A minibinder against Ran GTPase-activating protein from Nosematidae

The binder covers a surface of Ran GTPase-activating protein made mostly of loops, where aspartates lie among aromatic and polar side chains. All structures and binding effects described here come from computation rather than measurement, and may be mistaken.

Target sequence: MLFSLKNQEKKYIDKSDTESIVKDLMINPEKITELDLTSNVFKPKAFEGICECIEKMKNLKFVVLDEIFTTLVKEDMLSCFVMVSKALMNKNLEVLDLSNNALSSDLPNEFLDLLSSLDSLKVLKVRNCGLGLMGADKLGECFTRLKKGNLEYLDLAQNRFFKFPQILAIGLSTLKNLRVLHLEFNTIEKDSMSSFLPLLLDKPLEILDIRDNFLNLKGCQTLGEMFCVMDLKELMIGDCLMHDEGVKAFLKEASTRPVTLGLPGDIEVNVNCELLDLSYNDFEQESLNLLVDFVEKYQIRKLLINGNYFEETDKLKTTMEKYGGVLVEEDEYKEEEIIKEEIDENLLGMVSNL

Starting binder, 90 residues: MAEYEEYLKELLRGIAKDPSNPRVRQRKKGFLLRFIRRRNLSKREARELIRIARDYLEELADSADDDDRERRRLIREFAREVDDILDRYR

Here is the predicted structure of the unmutated complex.
């Protein structure tokens, strides 16, 4: 049974503000398997009753706490975070989503203990939480403590890493079932990216998003190898400052050979890429011919090349359409319209951190 | 913000090669705006990042060869275009 307050955008200050919610939750807490509190704010006194109910939800598996700590002073946010971490202890969670909460690197021990115990967890989202290097390394330590690396989906996008966190890399190396990894928008410098990417070669990745992190030639070569030998459905490497040299290195490795992983019972690798995002990488016309040769060999359903410096793309478009694929040459919205609307929305939505 | 400075300089360095190309100028402005949005920067942080970008462009113009006055002028023109973005974050 799902219990949801999703997107009500309410602020609950005192215990009385959540009394009706607590009454509803207490009818049959053992039947609740999914809880979604997205986009509501709870002060500690209002949240206390909800956490007491969560403690009684013995069959809880899916927990979404997306954007529930906004507008709280740090002391209140930490108090709520400790309470919910204690309430979630001893559950067999499969999904935990803490996205869009200003957690920073000040992750309480109660949460670290919880995360280190979640051996049934398949999906963890900690997107846009201000983790930084120290916060990410605390997560990496938690991953090394897991008895089984059952995590399949990890979202760490928008966390201001700037460098790839060393302890996080060790923790990720233990996650043998990882199918989806989101690292986009972390501004990770290119040398640490190239040191990290080879650690992914033994993962069963299907989706890798590293947009707006930076790549050197070595990183581009490794991504090409990954594309060639792994069953990547989606590879998003837009805004990575690849340049023509980078895409040449990527395509050279990606097109050289199908490689069997050497496991008993291996089937022939079928590389059917659903999405390849090469947008905004400062490619010039010379790189277009390399892409034409590449798509002659690979079936790519959707190829993004928008935001580069191609003078004409007709040959690539014709080749993509010949194999039933879609070429995206321009932003989904007109660039001028997107910039104007986003600027106005950013002016309204960009709140100074006072 | 100091963490972003090297990457902004690499992004903007290419304008010096072809400062008159309107597609290059539009793309670099677009990147800057996407960069701000994707990181949920505060108005203060956004203004600081834009000022770093503007100041680096002025540095590029100052270091251009003296016999390329049109290149220097075009780079400074782009620096003013970037500076004008500040009005959106007041």

At the start, binder helix 1 lies against the target's Phe162, Thr187, Phe214 and Leu241. Helix 2 runs from the target's Tyr309 to its Phe185, forming salt bridges with its Asp212, Asp239 and Asp282. Helix 3 adds a salt bridge to target Arg160. Each step mutates the best design so far and is compared with it.

Step 1. With Glu3 to Met and Arg37 to Gln, the binder is predicted to underperform the starting design. Glu3 in helix 1 had rested on target Phe162, while Arg37 in helix 2 had no steady partner. The variant cannot be placed reliably on the target, so its contacts do not show which mutation is responsible. Neither is kept.

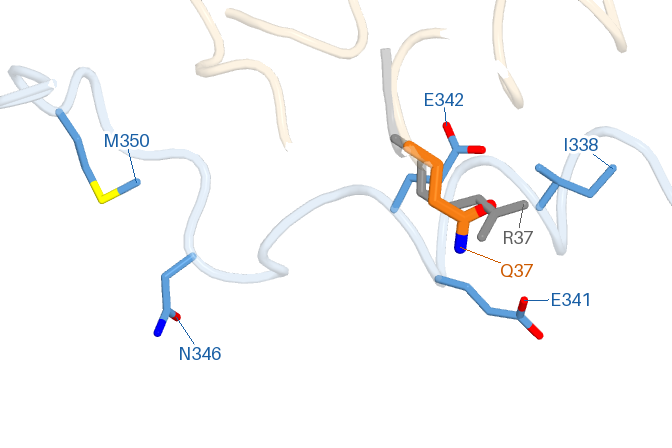
Arg37 to Gln near target Ile338 and Glu341, with the old side chain gray, the new one orange and target residues blue. In every panel, a dashed line is a polar contact in that particular model; only those that persist from model to model count as bonds in the text.

Step 2. The Arg23 to Lys change in helix 2 seems to do little to predicted binding. Arginine hydrogen-bonds to the backbone of target Phe310, whereas lysine only grazes that residue and its neighbor Tyr309. The bond therefore appears dispensable, at least while the positive charge remains. Arg23 stays.

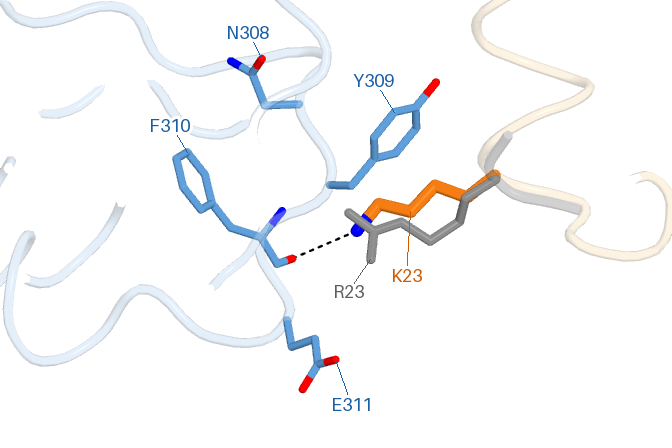
Arg23 to Lys beside target Tyr309 and Phe310.

Step 3. Binding after Leu11 to Lys and Arg38 to Asn is predicted to be much stronger. In helix 1, Leu11 hardly reached target Leu241. Lys11 lies against it, forms salt bridges with target Asp239 and Asp282, and hydrogen-bonds to the backbone of target Tyr280. In helix 2, Asn38 retains the contacts with target Gln158 and Phe185 but gives up salt bridges to target Asp212 and Asp239. Lysine plausibly suits this acidic patch better than leucine, though this step alone cannot divide the credit. Both mutations carry forward.

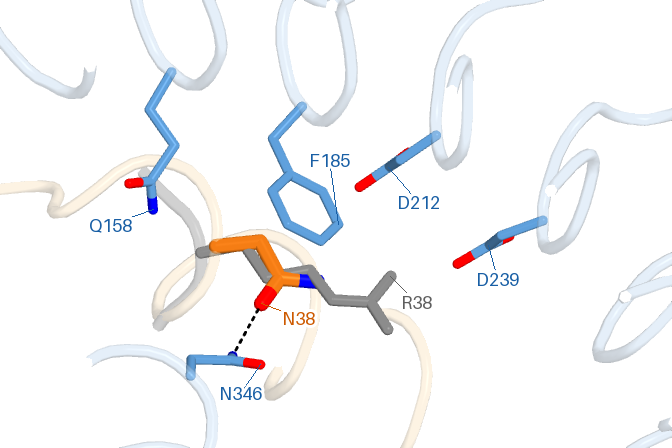
Arg38 to Asn among target Gln158, Phe185, Asp212 and Asp239.

Step 4. With Glu45 to Ile, the binder is expected to fall far short of the best design so far. Glu45 in helix 3 pairs with target Arg160, a salt bridge that a hydrophobic side chain cannot make. The variant has no dependable docked position, which suggests that the pair helps anchor this edge of the interface. Glu45 stays.

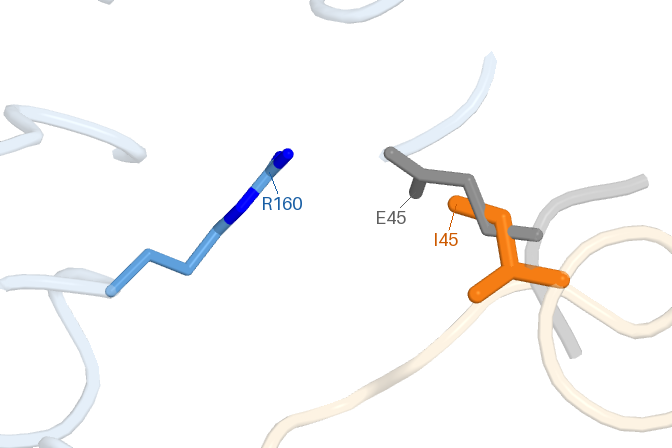
Glu45 to Ile opposite target Arg160.

Step 5. Changing Glu10 to Gln and Arg23 to Glu seems to hurt modelled binding badly. Position 10 in helix 1 touches target Leu241 either way. Arg23 had rested on target Tyr309 and bonded to the backbone of target Asn308 and Phe310, but Glu23 holds no lasting contact. Binder Val24 also loses target Tyr309, although binder Lys28 gains a hydrogen bond to it. Charge reversal near an acidic surface is a likely cause, but the Glu10 mutation may contribute. Both are dropped.

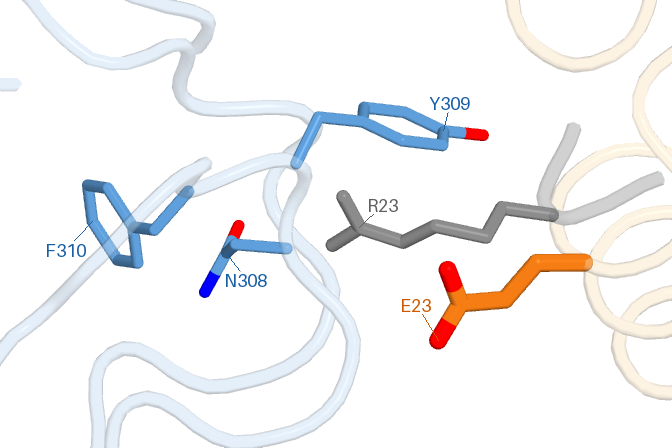
Arg23 to Glu beside target Asn308, Tyr309 and Phe310.

Step 6. Binding after Arg27 to Leu and Arg34 to Leu, both in helix 2, is computed to be weaker. Leu27 still lies against target Gly307 and Tyr309 and reaches Tyr280, but loses the hydrogen bond to the target's Asn308 backbone. Position 34 trades a salt bridge with target Asp239 and contact with Tyr280 for contact with target Ile338, and the binder shifts. The new hydrophobic contacts may not repay the lost polar ones. Both arginines stay.

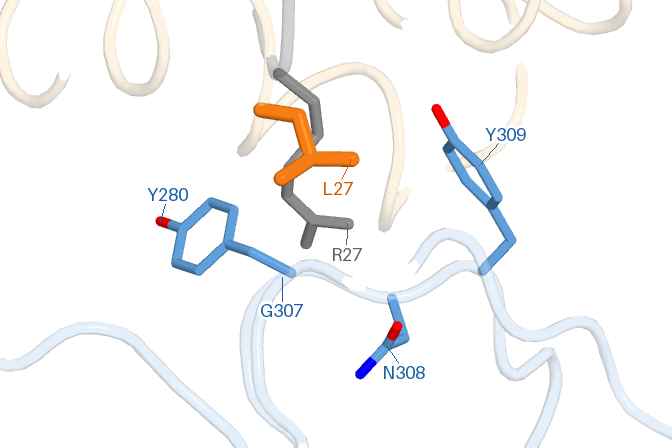
Arg27 to Leu near target Tyr280, Gly307, Asn308 and Tyr309.

Step 7. With Lys11 to His and Arg39 to Tyr, the binder is predicted to underperform the best design so far by a wide margin. His11 keeps only the contact with target Leu241. Tyr39 in helix 2 still hydrogen-bonds to target Thr187 and Asp212, but the salt bridge to Asp212 is gone and the binder moves. Removing positive charge from beside the target's aspartates probably explains the loss, though each mutation's share is unknown. Neither is kept.

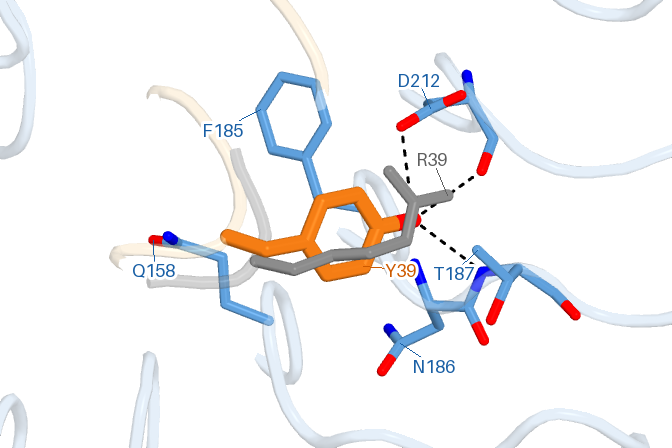
Arg39 to Tyr against target Phe185, Thr187 and Asp212.

Step 8. The Asn38 to Arg change seems to leave predicted binding about the same. Restoring the original arginine recovers its salt bridges with target Asp212 and Asp239, perhaps to little effect because other binder side chains already pair with both. This variant differs from the start only by Lys11, which points to that lysine as the source of the gain in step 3. Asn38 stays.

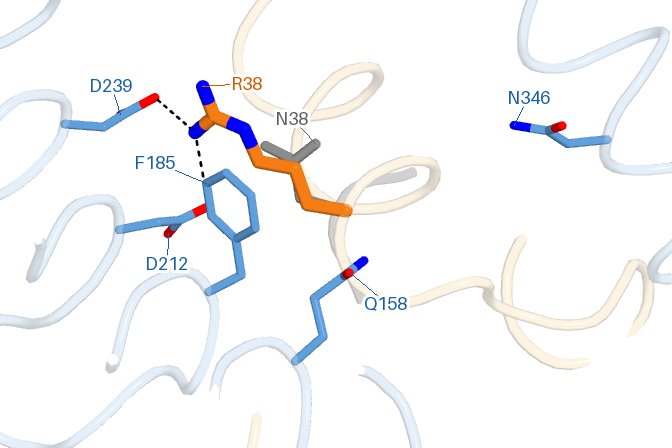
Asn38 to Arg among target Gln158, Phe185, Asp212 and Asp239.

Step 9. Binding after Leu41 to Gln is expected to be far weaker. Leu41 sits in the loop after helix 2 and only brushes target Arg160, yet the variant cannot be docked with confidence. So slight a contact does not explain the result. The leucine may instead support the binder's own turn between helices. It stays.

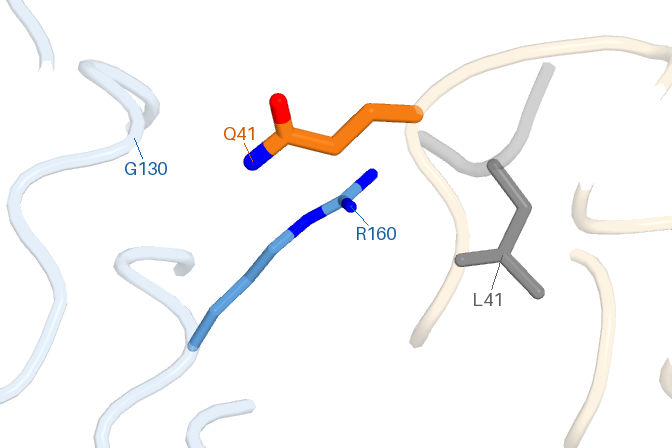
Leu41 to Gln near target Gly130 and Arg160, with the variant laid onto the earlier design's pose.

Step 10. With Arg27 to Ala, the binder is predicted to outperform the best design so far. Alanine keeps contact with target Tyr309 while giving up target Gly307 and Asn308. In helix 1, binder Tyr7 gains a hydrogen bond to target Asp212 and binder Glu10 meets target Phe214, although contacts with target Glu189 and the Tyr280 backbone lapse. A small side chain here may let the helices settle more favorably. Ala27 carries forward.

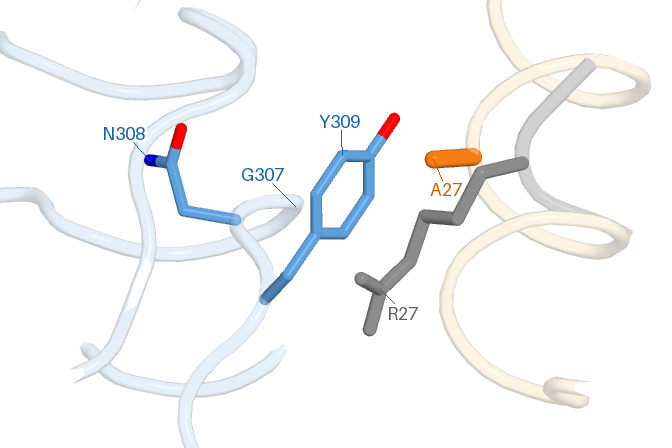
Arg27 to Ala beside target Gly307, Asn308 and Tyr309.

Step 11. Changing Tyr7 to Arg and Arg39 to His seems to hurt computed binding. Arg7 still touches target Thr187 and Phe214 and adds bonds to the target backbone, but lacks tyrosine's hydrogen bond to target Asp212. His39 hydrogen-bonds to that aspartate without arginine's salt bridge. Both mutations may loosen the hold on it, so neither can be singled out. Both are dropped.

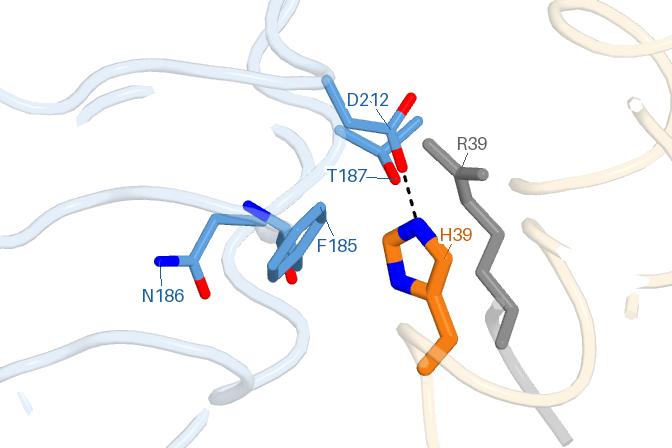
Arg39 to His against target Phe185, Thr187 and Asp212.

Step 12. Binding after Arg23 to Pro and Asn38 to Ala is predicted to be much weaker. Arg23 had contacted target Tyr309 and Phe310 and paired with target Glu330, while Asn38 had met target Gln158 and Phe185. No trustworthy placement emerges for the variant. Proline could disturb helix 2 as well as remove a charge, and alanine offers less surface for packing, but these effects are not separated. Neither is kept.

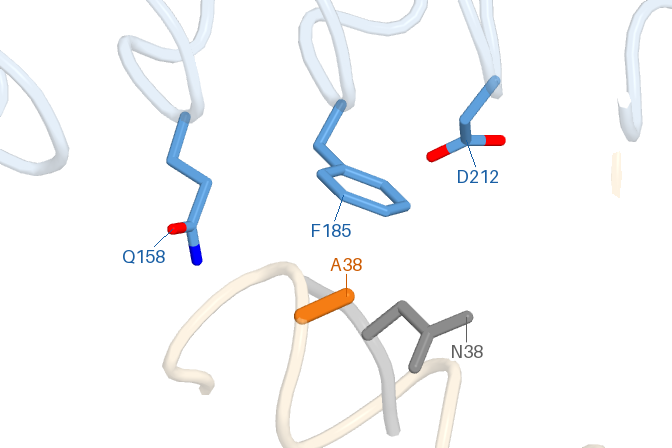
Asn38 to Ala near target Gln158, Phe185 and Asp212.

Step 13. With Val24 to Leu and Phe31 to Asp, both in helix 2, the binder is expected to perform like the best design so far. Leu24 rests on target Tyr309 as valine does. Phe31 made only marginal contact, and Asp31 brings a negative charge close to target Asp239 and Asp282. The binder shifts and its Lys11 gains a salt bridge to target Asp212, possibly offsetting the repulsion. Neither mutation carries forward.

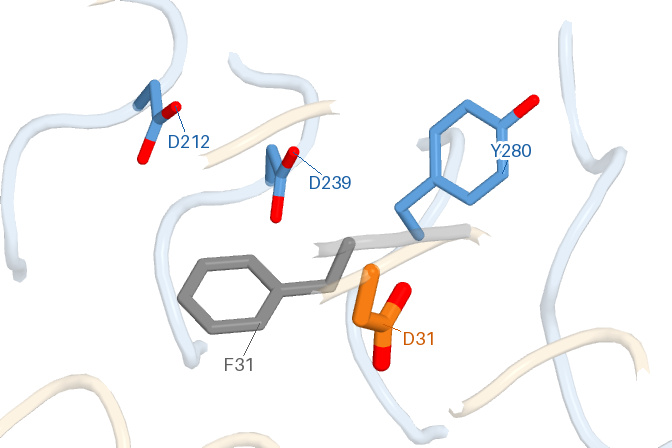
Phe31 to Asp near target Asp212, Asp239 and Tyr280.

Step 14. Changing Asp84 to Ala and Arg88 to Lys seems to help predicted binding. Both positions lie in helix 4 and have no steady target contact before or after. Elsewhere, binder Glu10 gains a salt bridge with target Lys190, and binder Tyr7 and Lys11 bond to the backbone of target Asn213 and Tyr280, respectively. Any effect is presumably indirect, and the contacts do not reveal how it arises or from which mutation. Both are kept.

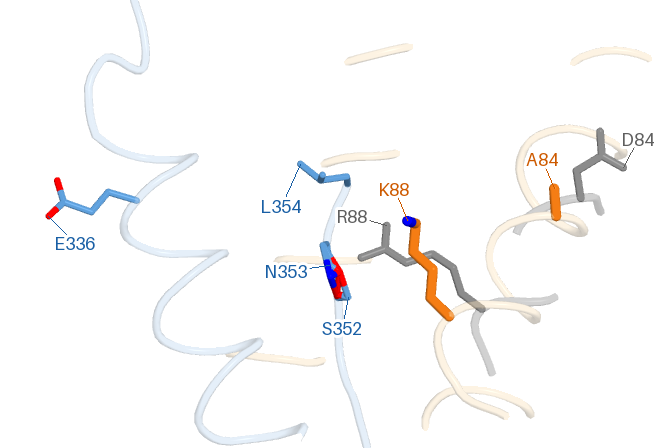
Asp84 to Ala and Arg88 to Lys, shown with target Glu336, Ser352, Asn353 and Leu354.

The best design overall comes from step 14 and carries Leu11 to Lys, Arg27 to Ala, Arg38 to Asn, Asp84 to Ala and Arg88 to Lys. It is predicted to bind far better than the start, with a confidently modelled interface.

Final binder: MAEYEEYLKEKLRGIAKDPSNPRVRQAKKGFLLRFIRNRNLSKREARELIRIARDYLEELADSADDDDRERRRLIREFAREVDAILDKYR

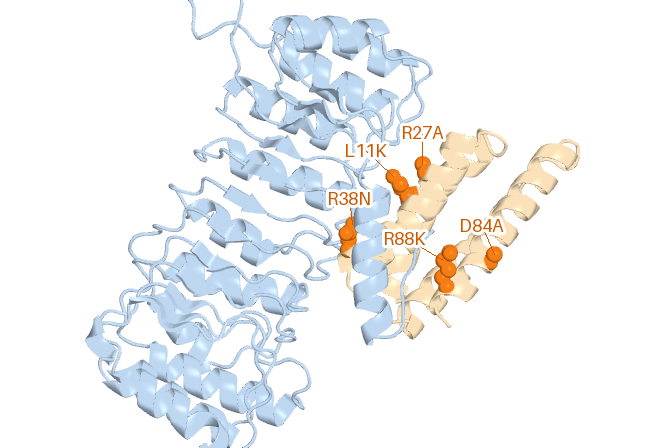
The final complex, with the target pale blue, the binder pale orange and side chains that differ from the start as orange spheres.

The predictions favor positive side chains facing the target's Asp212, Asp239 and Asp282. Binder Lys11 has the clearest support, while Lys28, Arg34 and Arg39 also form salt bridges there. A further arginine at position 38 adds no evident benefit. Around this center, the favored binder sets Glu3 and Tyr4 on target Phe162, Tyr7 on target Thr187 and Phe214, and glutamates at positions 10 and 45 opposite target Lys190 and Arg160. Near target Tyr309, it has arginine or lysine at 23, a hydrophobic residue at 24 and a small alanine at 27.

The predictions disfavor replacing binder Glu45 with isoleucine or loop residue Leu41 with glutamine. On the less certain evidence of paired mutations, they also argue against glutamate or proline at binder position 23, and against removing the positive charge at 11, 34 or 39.